Mutational analysis of an antibody Fv against a Burkholderiaceae RRM domain-containing protein

Target, an RRM domain-containing protein from Burkholderiaceae: MKVLIRGLHRDVTEQMLRDKLATYAPVTSVELMREGDPNHPWAWVNLDIDAFTAWRLLRQLDRQYFAGSMMRWYIPAHQG

Starting Fv, with heavy (HC) and light (LC) chains each numbered sequentially: VH: QVQLQESGPGLVKPSETLSLTCTVSGFLSIHDLYHWVRQAPGKGLEWLGVIDVSGLTEYNTPFTSRLTISVDTSKNQFSLKLSSVTAADTAVYYCARSRFSAIDHWGQGTLVTVSS VL: EIVLTQSPDFQSVTPKEKVTITCRASQSVDNRLHWYQQKPDQSPKLLIKHVSRLESGIPSRFSGSGSGTDFTLTINSLEAEDAATYYCQQDGGLTYTFGQGTKLEIK

The predicted pose of the binder on its target:
Amino acid sequence: MKVLIRGLHRDVTEQMLRDKLATYAPVTSVELMREGDPNHPWAWVNLDIDAFTAWRLLRQLDRQYFAGSMMRWYIPAHQG
Amino acid sequence: QVQLQESGPGLVKPSETLSLTCTVSGFLSIHDLYHWVRQAPGKGLEWLGVIDVSGLTEYNTPFTSRLTISVDTSKNQFSLKLSSVTAADTAVYYCARSRFSAIDHWGQGTLVTVSS
Amino acid sequence: EIVLTQSPDFQSVTPKEKVTITCRASQSVDNRLHWYQQKPDQSPKLLIKHVSRLESGIPSRFSGSGSGTDFTLTINSLEAEDAATYYCQQDGGLTYTFGQGTKLEIK
């Protein structure tokens, strides 16, 4: 399942985000994007999970603070 | 290795509530989803719904008005109630588990017959 | 709801032949497609998860391929014990669905 995470702190690295998410689910990939607003990077994340688990994680982690900034979680309607 | 076992009455009268319990070996895991799947005689598999340890559920659309799945973490059990049953609800009922992925563990199944 | 349509519904097959079963989804499920085997009077058994990942203990004659909406289960050299009903199942949607099943019999 592919998810979009926005609102990350500028000091967040791909490894920091991967380590955070690995406690919840198997992480296939993290692509951190700093283009546009480098103070608020965003990431595409692929998780090796079913859709029900992805929406459960969104409910749990959306609007949660990580490294001092609020994460915003989005699950695209089209998964590929 | 996790094991699942269905229990409950094998015979239910029309219009009554079908009630089953699944007992899971060990304890219910926060990483797992717990499913009910049924199979009418000579027919294919039909997914009924899913629950996690927090009690979050999703039901197959035709069953949303009649189906309740619940969990009791202190007893390592999850349960199914299907109200207003008819002969069309006669099936083998399976409880099952998935861990982030496909359903990898299934109970033996229990036949429930809806008959007057 | 994501509908999975299997083809064929039934196939009678000679041992040692290659068998191909298809599963088509009504909308993309990406790689969230799994295959199960069910022998008479038994519970289903997971064969392949995530399109092509063989479950532990499953013979290498089983393989899976496809993506998006079109998926295939292949049995490369059919054995007598492979006589069963096969189901595809998706977990890319919020509700789970199974295909209608494909019954394989030995000639």

All structures and binding changes described here are computational predictions, not laboratory measurements.

1. LC R53Q/G92Y is predicted to reduce affinity relative to the starting Fv, the initial baseline. In the baseline, LC Arg53 forms a salt bridge with target Asp48, and LC Gly92 grazes target Met1 and Ala51. The variant has no reliable modelled pose. Losing the charge pair is a plausible cost, but cannot be separated from the effect of the tyrosine.

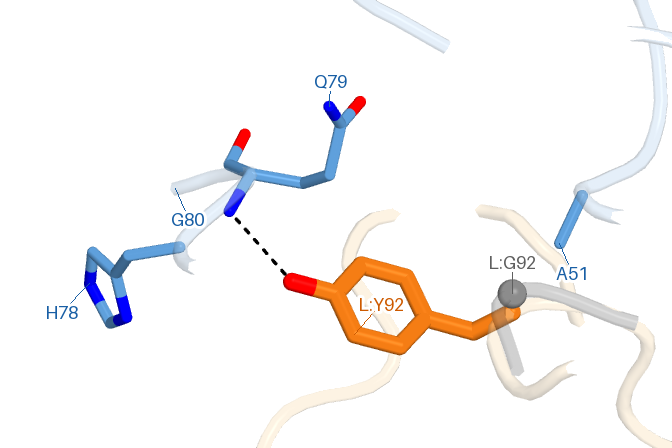
LC G92Y is shown with the old side chain in gray, the new one in orange, and target Ala51, His78, Gln79 and Gly80 in blue. The close-ups each come from a single predicted structure, whose polar contacts are dashed; the text goes by what most predictions agree on, which may be fewer bonds.

2. Between HC V50Y/L56D with LC G93I and the baseline, predicted binding favors the baseline. HC Val50 and Leu56 both rest against target Phe52, the leucine also reaching target Arg56 and Arg59, while LC Gly93 brushes target Ala51. The variant cannot be placed confidently. Added bulk and charge may disturb the nonpolar surroundings of the phenyl ring.

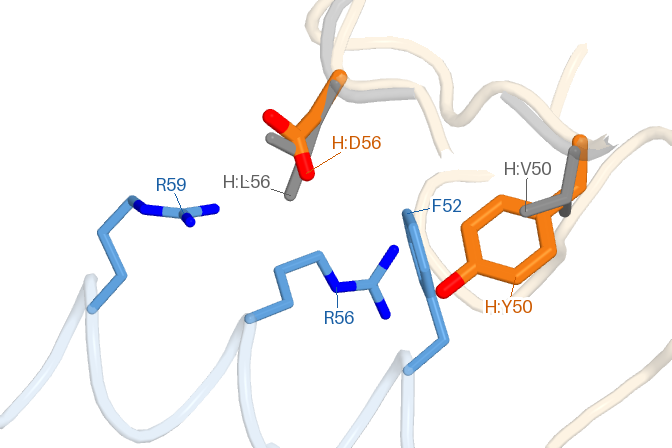
HC V50Y/L56D is overlaid on the baseline pose with target Phe52, Arg56 and Arg59.

3. For HC V50W/L56F, the computed change in binding is a decrease. The same two neighbors of target Phe52 stay hydrophobic, yet no dependable complex emerges. Space around the ring may be too limited for two aromatic replacements.

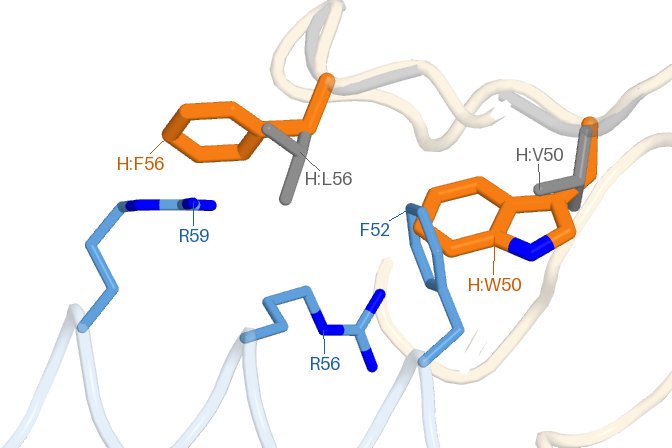
HC V50W/L56F is overlaid on the baseline pose with target Phe52, Arg56 and Arg59.

4. LC L94W results in a predicted loss of target engagement. LC Leu94 in CDR-L3 lies against target Trp55, and replacing it is enough to leave the pose uncertain. The large, rigid indole probably fits this site less well than leucine.

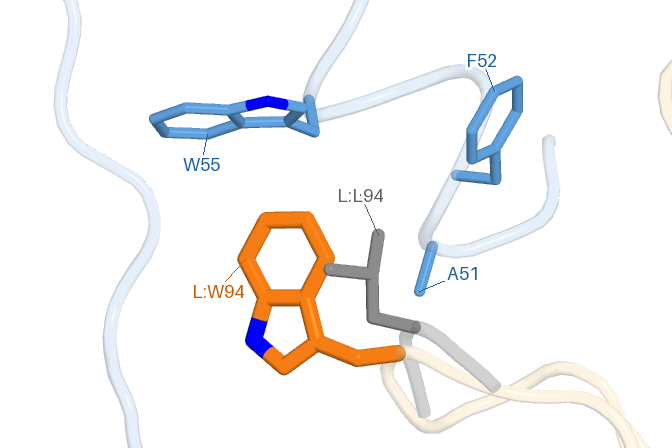
LC L94W is shown with target Ala51, Phe52 and Trp55.

5. With HC S101G and LC D30L/R53T, engagement is expected to be impaired. In the baseline, HC Ser101 lightly touches target Asp50, LC Asp30 contacts target Gln79, and LC Arg53 pairs with target Asp48. The new contacts are unresolved. This second loss involving LC Arg53 suggests that its salt bridge matters, although neither design isolates it.

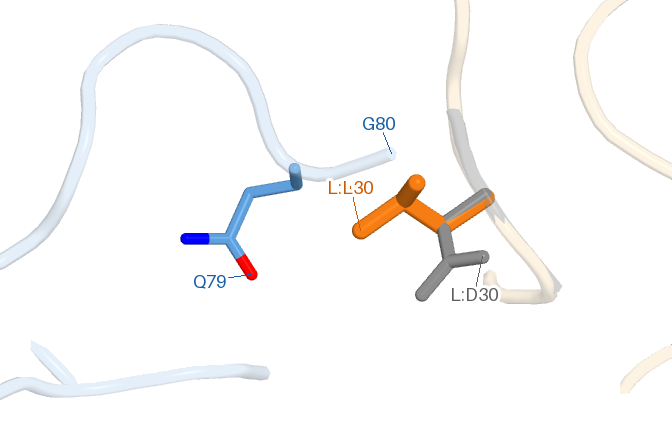
LC D30L is overlaid on the baseline pose with target Gln79 and Gly80.

6. The design carrying HC S54L and LC Y96R is predicted to underperform the baseline. HC Ser54 has no stable target contact, whereas LC Tyr96 lies against target Asp50 and hydrogen-bonds to it. Arginine could in principle pair with that aspartate, but no credible pose results. The site may need an aromatic ring more than a complementary charge.

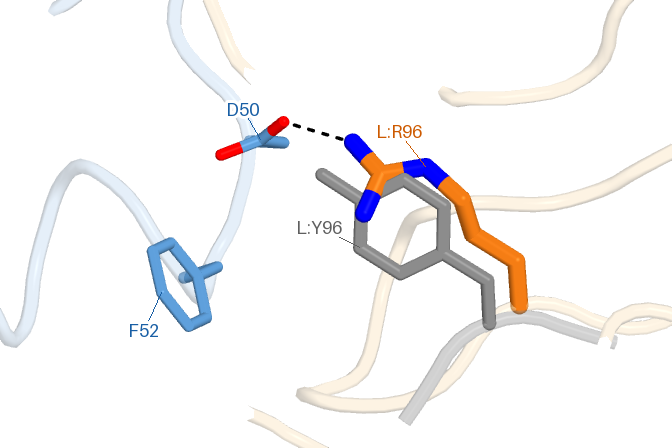
LC Y96R is shown with target Asp50 and Phe52.

7. HC I30V with LC R32W is predicted to lower affinity compared with the baseline. HC Ile30 only skims target Arg56. LC Arg32 is more involved, forming a salt bridge with target Asp48, hydrogen-bonding to the target Ile49 backbone and contacting target Ile49 and Asp50. The variant's placement is uncertain, perhaps because tryptophan is too bulky for this polar site.

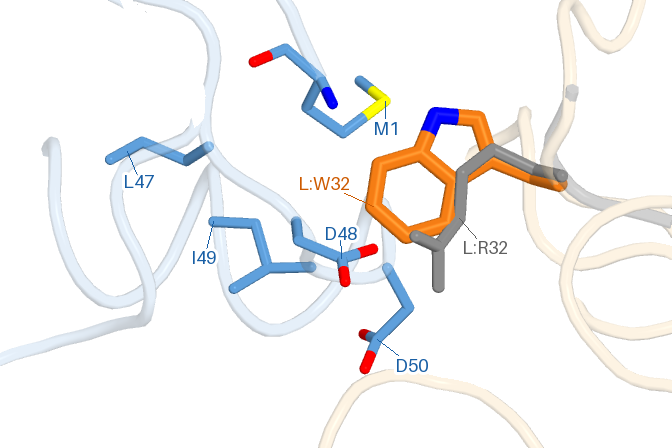
LC R32W is overlaid on the baseline pose with target Met1, Leu47, Asp48, Ile49 and Asp50.

8. When HC L56R with LC D91P is set against the baseline, the baseline has the predicted advantage. LC Asp91 makes a main-chain hydrogen bond with target Ala51, which proline could disrupt by reshaping the loop. The HC mutation puts a positive charge where leucine meets target Phe52, Arg56 and Arg59. Either could explain the lack of a well-defined complex.

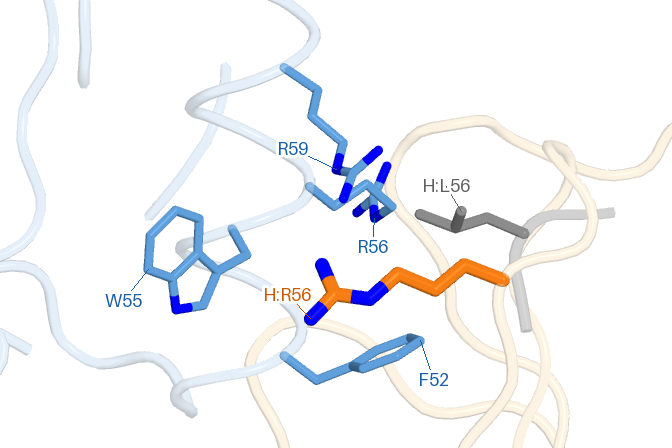
HC L56R is shown with target Phe52, Trp55, Arg56 and Arg59.

9. For HC H31I, computed binding is essentially unchanged. HC His31 grazes target Tyr24 and Thr23, and isoleucine instead grazes target Arg56. Elsewhere, HC Phe100 gains contact with target Thr53 and LC Asp30 loses contact with target Gln79. The position appears peripheral, and the mutation is not retained.

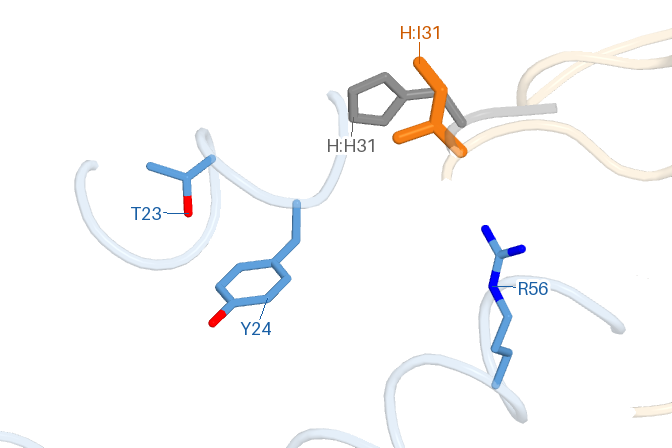
HC H31I is shown with target Thr23, Tyr24 and Arg56.

10. The modelled outcome of LC D91K/Y96K is weaker engagement. Both original residues contact target Asp50, with LC Asp91 bringing a like charge close to it. Two lysines might seem a better electrostatic match, but they yield no trustworthy pose. Shape and hydrogen bonding may count for more here than net charge.

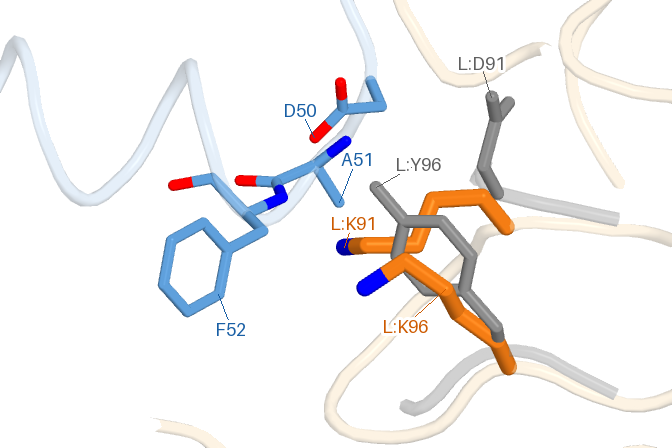
LC D91K/Y96K is overlaid on the baseline pose with target Asp50, Ala51 and Phe52.

11. If the binder takes on LC D91N alone, its engagement is expected to weaken. Asparagine removes the like charge beside target Asp50 at nearly constant size and could keep the main-chain bond to target Ala51, yet the pose becomes unreliable. The baseline contacts do not explain this preference for aspartate.

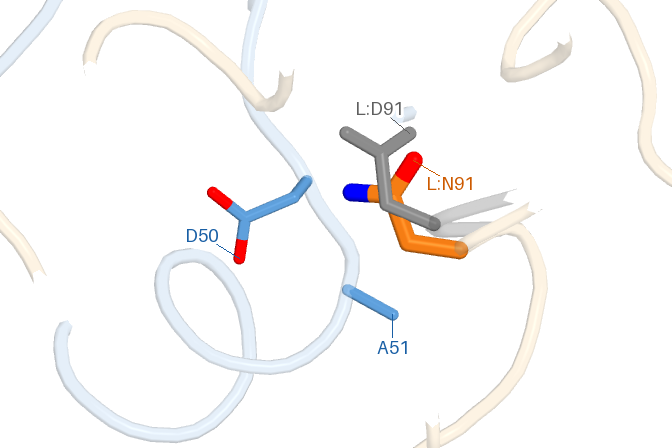
LC D91N is overlaid on the baseline pose with target Asp50 and Ala51.

12. HC L33R/S101R falls short of the baseline in predicted binding. HC Leu33 sits against target Phe52, and HC Ser101 makes marginal contact with target Asp50. No clear binding mode is found. Two long, charged side chains may crowd the interface, with one also replacing a nonpolar partner of the phenyl ring.

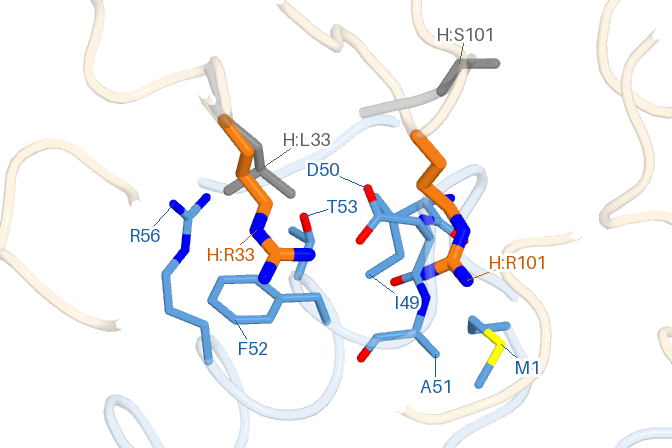
HC L33R/S101R is overlaid on the baseline pose with target Met1, Ile49 through Thr53, and Arg56.

13. HC H31Y/D52E is predicted to reduce affinity relative to the baseline. HC His31 has only glancing contacts, while HC Asp52 lies against target Arg56 and forms a salt bridge with it. The variant's contacts cannot be assigned. Glutamate keeps the charge but may misplace the carboxylate through its extra length, although the tyrosine could also contribute.

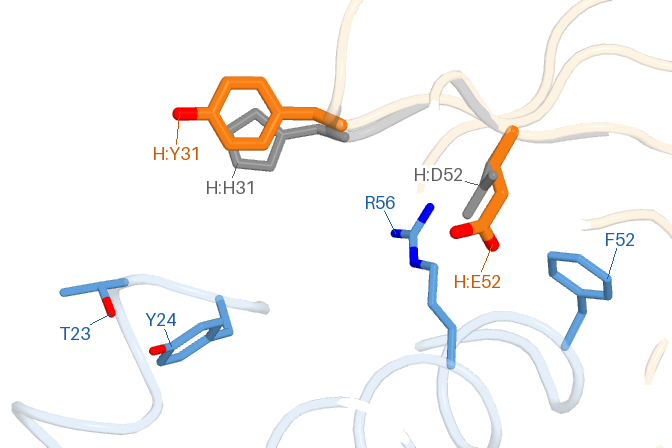
HC H31Y/D52E is overlaid on the baseline pose with target Thr23, Tyr24, Phe52 and Arg56.

14. Between HC I103F with LC G92L and the baseline, predicted binding favors the variant. Where LC Gly92 only brushes target Met1 and Ala51, leucine packs against target Gln79. LC Leu94 gains contact with target Ala51, while LC Asp30 and Arg32 lose their packing with target Gln79 and Asp50, respectively. HC residue 103 has no stable target contact in either form, so the leucine offers the more direct explanation, but an indirect effect of the phenylalanine is possible. Both mutations enter the baseline.

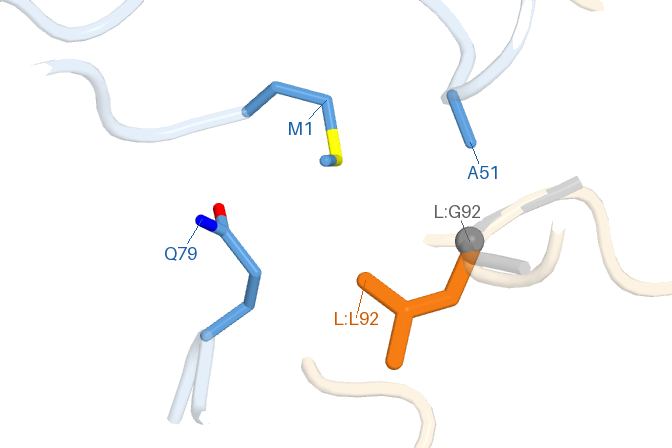
LC G92L is shown with target Met1, Ala51 and Gln79.

15. For LC G93S, the computed change in binding is an increase. Serine, like glycine, scarcely contacts target Ala51, and the differences arise elsewhere. HC Asp52 gains contact with target Phe52, and HC Phe100 with target Thr53. LC Tyr96 exchanges packing against target Phe52 for a hydrogen bond to its backbone, and the charge of LC Asp91 is no longer close to target Asp50. Serine may restrict CDR-L3 flexibility and so adjust how the Fv sits. It is carried forward.

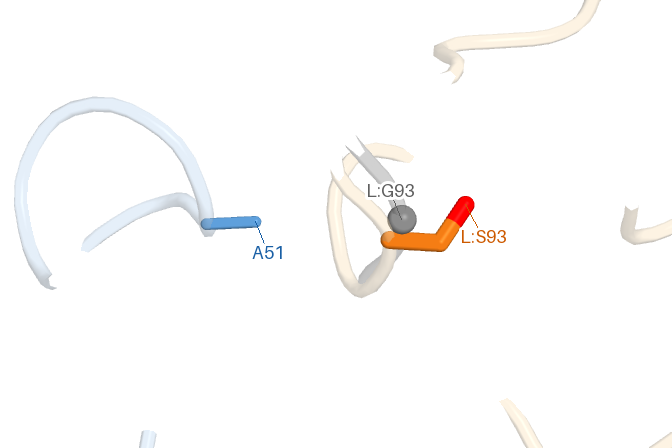
LC G93S is shown with target Ala51.

16. HC H31F with LC R32H/Y96W yields a predicted improvement in engagement. LC His32 gives up the salt bridge to target Asp48 but keeps the hydrogen bond to the target Ile49 backbone, and adds both packing and a backbone hydrogen bond at target Met1. LC Trp96 lacks the tyrosine's hydrogen bonds and lies against target Asp50 and Phe52. HC Phe31 remains peripheral. LC His50 gains packing with target Asp48, the charge of LC Asp91 again approaches target Asp50, and HC Leu56 and Phe100 lose contact with target Arg56 and Thr53, respectively. The new contacts may outweigh the polar ones lost, but no single mutation can be credited. All three join the baseline.

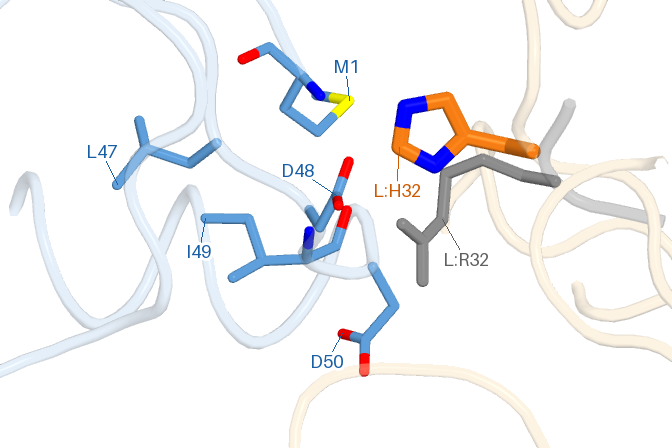
LC R32H is shown with target Met1, Leu47, Asp48, Ile49 and Asp50.

17. With HC S101G and LC D91N/W96R, engagement is expected to be severely impaired. The design removes the indole lying against target Asp50 and Phe52, along with a serine that skims target Asp48 and Asp50, and gives no reliable pose. LC D91N is unfavorable alone in design 11, and LC Arg96 accompanies the loss in design 6, so both plausibly contribute. The baseline is kept.

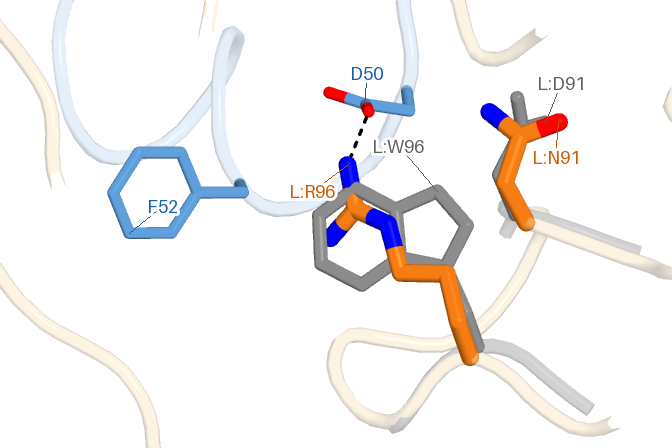
LC D91N/W96R is shown with target Asp50 and Phe52.

18. HC I30E/S54D is predicted to outperform the baseline. HC Ser54 makes no stable target contact, whereas aspartate forms a salt bridge with target Arg56, alongside that of HC Asp52. HC Glu30, like the isoleucine it replaces, only grazes the same arginine. The added salt bridge is the likeliest explanation, although glutamate may supply longer-range attraction. Both mutations are retained.

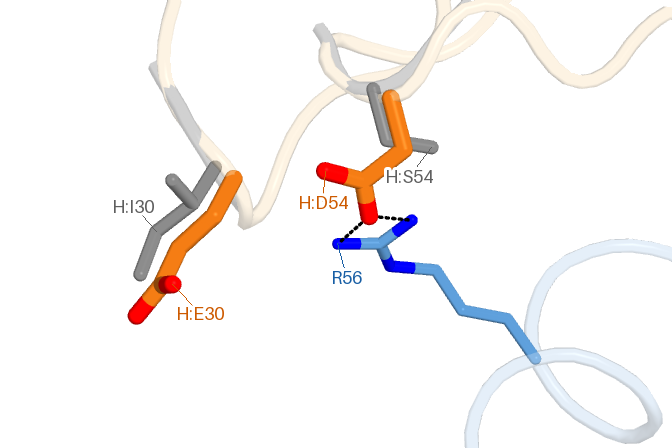
HC I30E/S54D is shown with target Arg56.

Design 18 is the best overall, with a confidently modelled interface and far better predicted binding than the starting Fv. It carries HC I30E/H31F/S54D/I103F and LC R32H/G92L/G93S/Y96W.

Final sequence: VH: QVQLQESGPGLVKPSETLSLTCTVSGFLSEFDLYHWVRQAPGKGLEWLGVIDVDGLTEYNTPFTSRLTISVDTSKNQFSLKLSSVTAADTAVYYCARSRFSAFDHWGQGTLVTVSS VL: EIVLTQSPDFQSVTPKEKVTITCRASQSVDNHLHWYQQKPDQSPKLLIKHVSRLESGIPSRFSGSGSGTDFTLTINSLEAEDAATYYCQQDLSLTWTFGQGTKLEIK

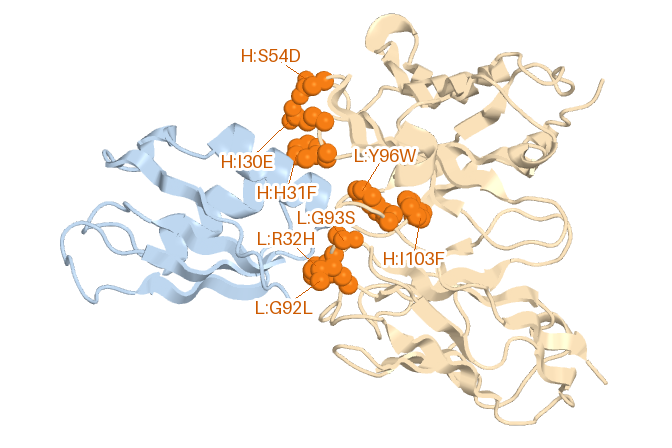
The final complex is shown with the target in pale blue, the binder in pale orange and side chains that differ from the start as orange spheres.

The predictions favor a binder that surrounds target Phe52 with moderately sized aliphatic side chains (HC Leu33, Val50 and Leu56, and LC Leu94) and an aromatic ring at LC 96, supported by HC Glu58. Target Arg56 is well matched by aspartates at HC 52 and 54, and target Asp48 by LC Arg53 and His50. HC Phe100 covers target Tyr24 through Pro26 and Ile49, and joins LC His32 and Asp91 in hydrogen-bonding to the target backbone. In CDR-L3, the favored design has leucine at LC 92, against target Met1 and Gln79, and serine at LC 93.

The clearest changes to avoid are LC L94W and LC D91N, each predicted to weaken binding on its own. Combined mutations argue less directly against bulky or charged replacements in the HC cluster around target Phe52, removal of LC Arg53, tryptophan at LC 32, proline at LC 91 and glutamate at HC 52. They also disfavor basic side chains at LC 91, LC 96 and HC 101, despite the nearby negative charge of target Asp50.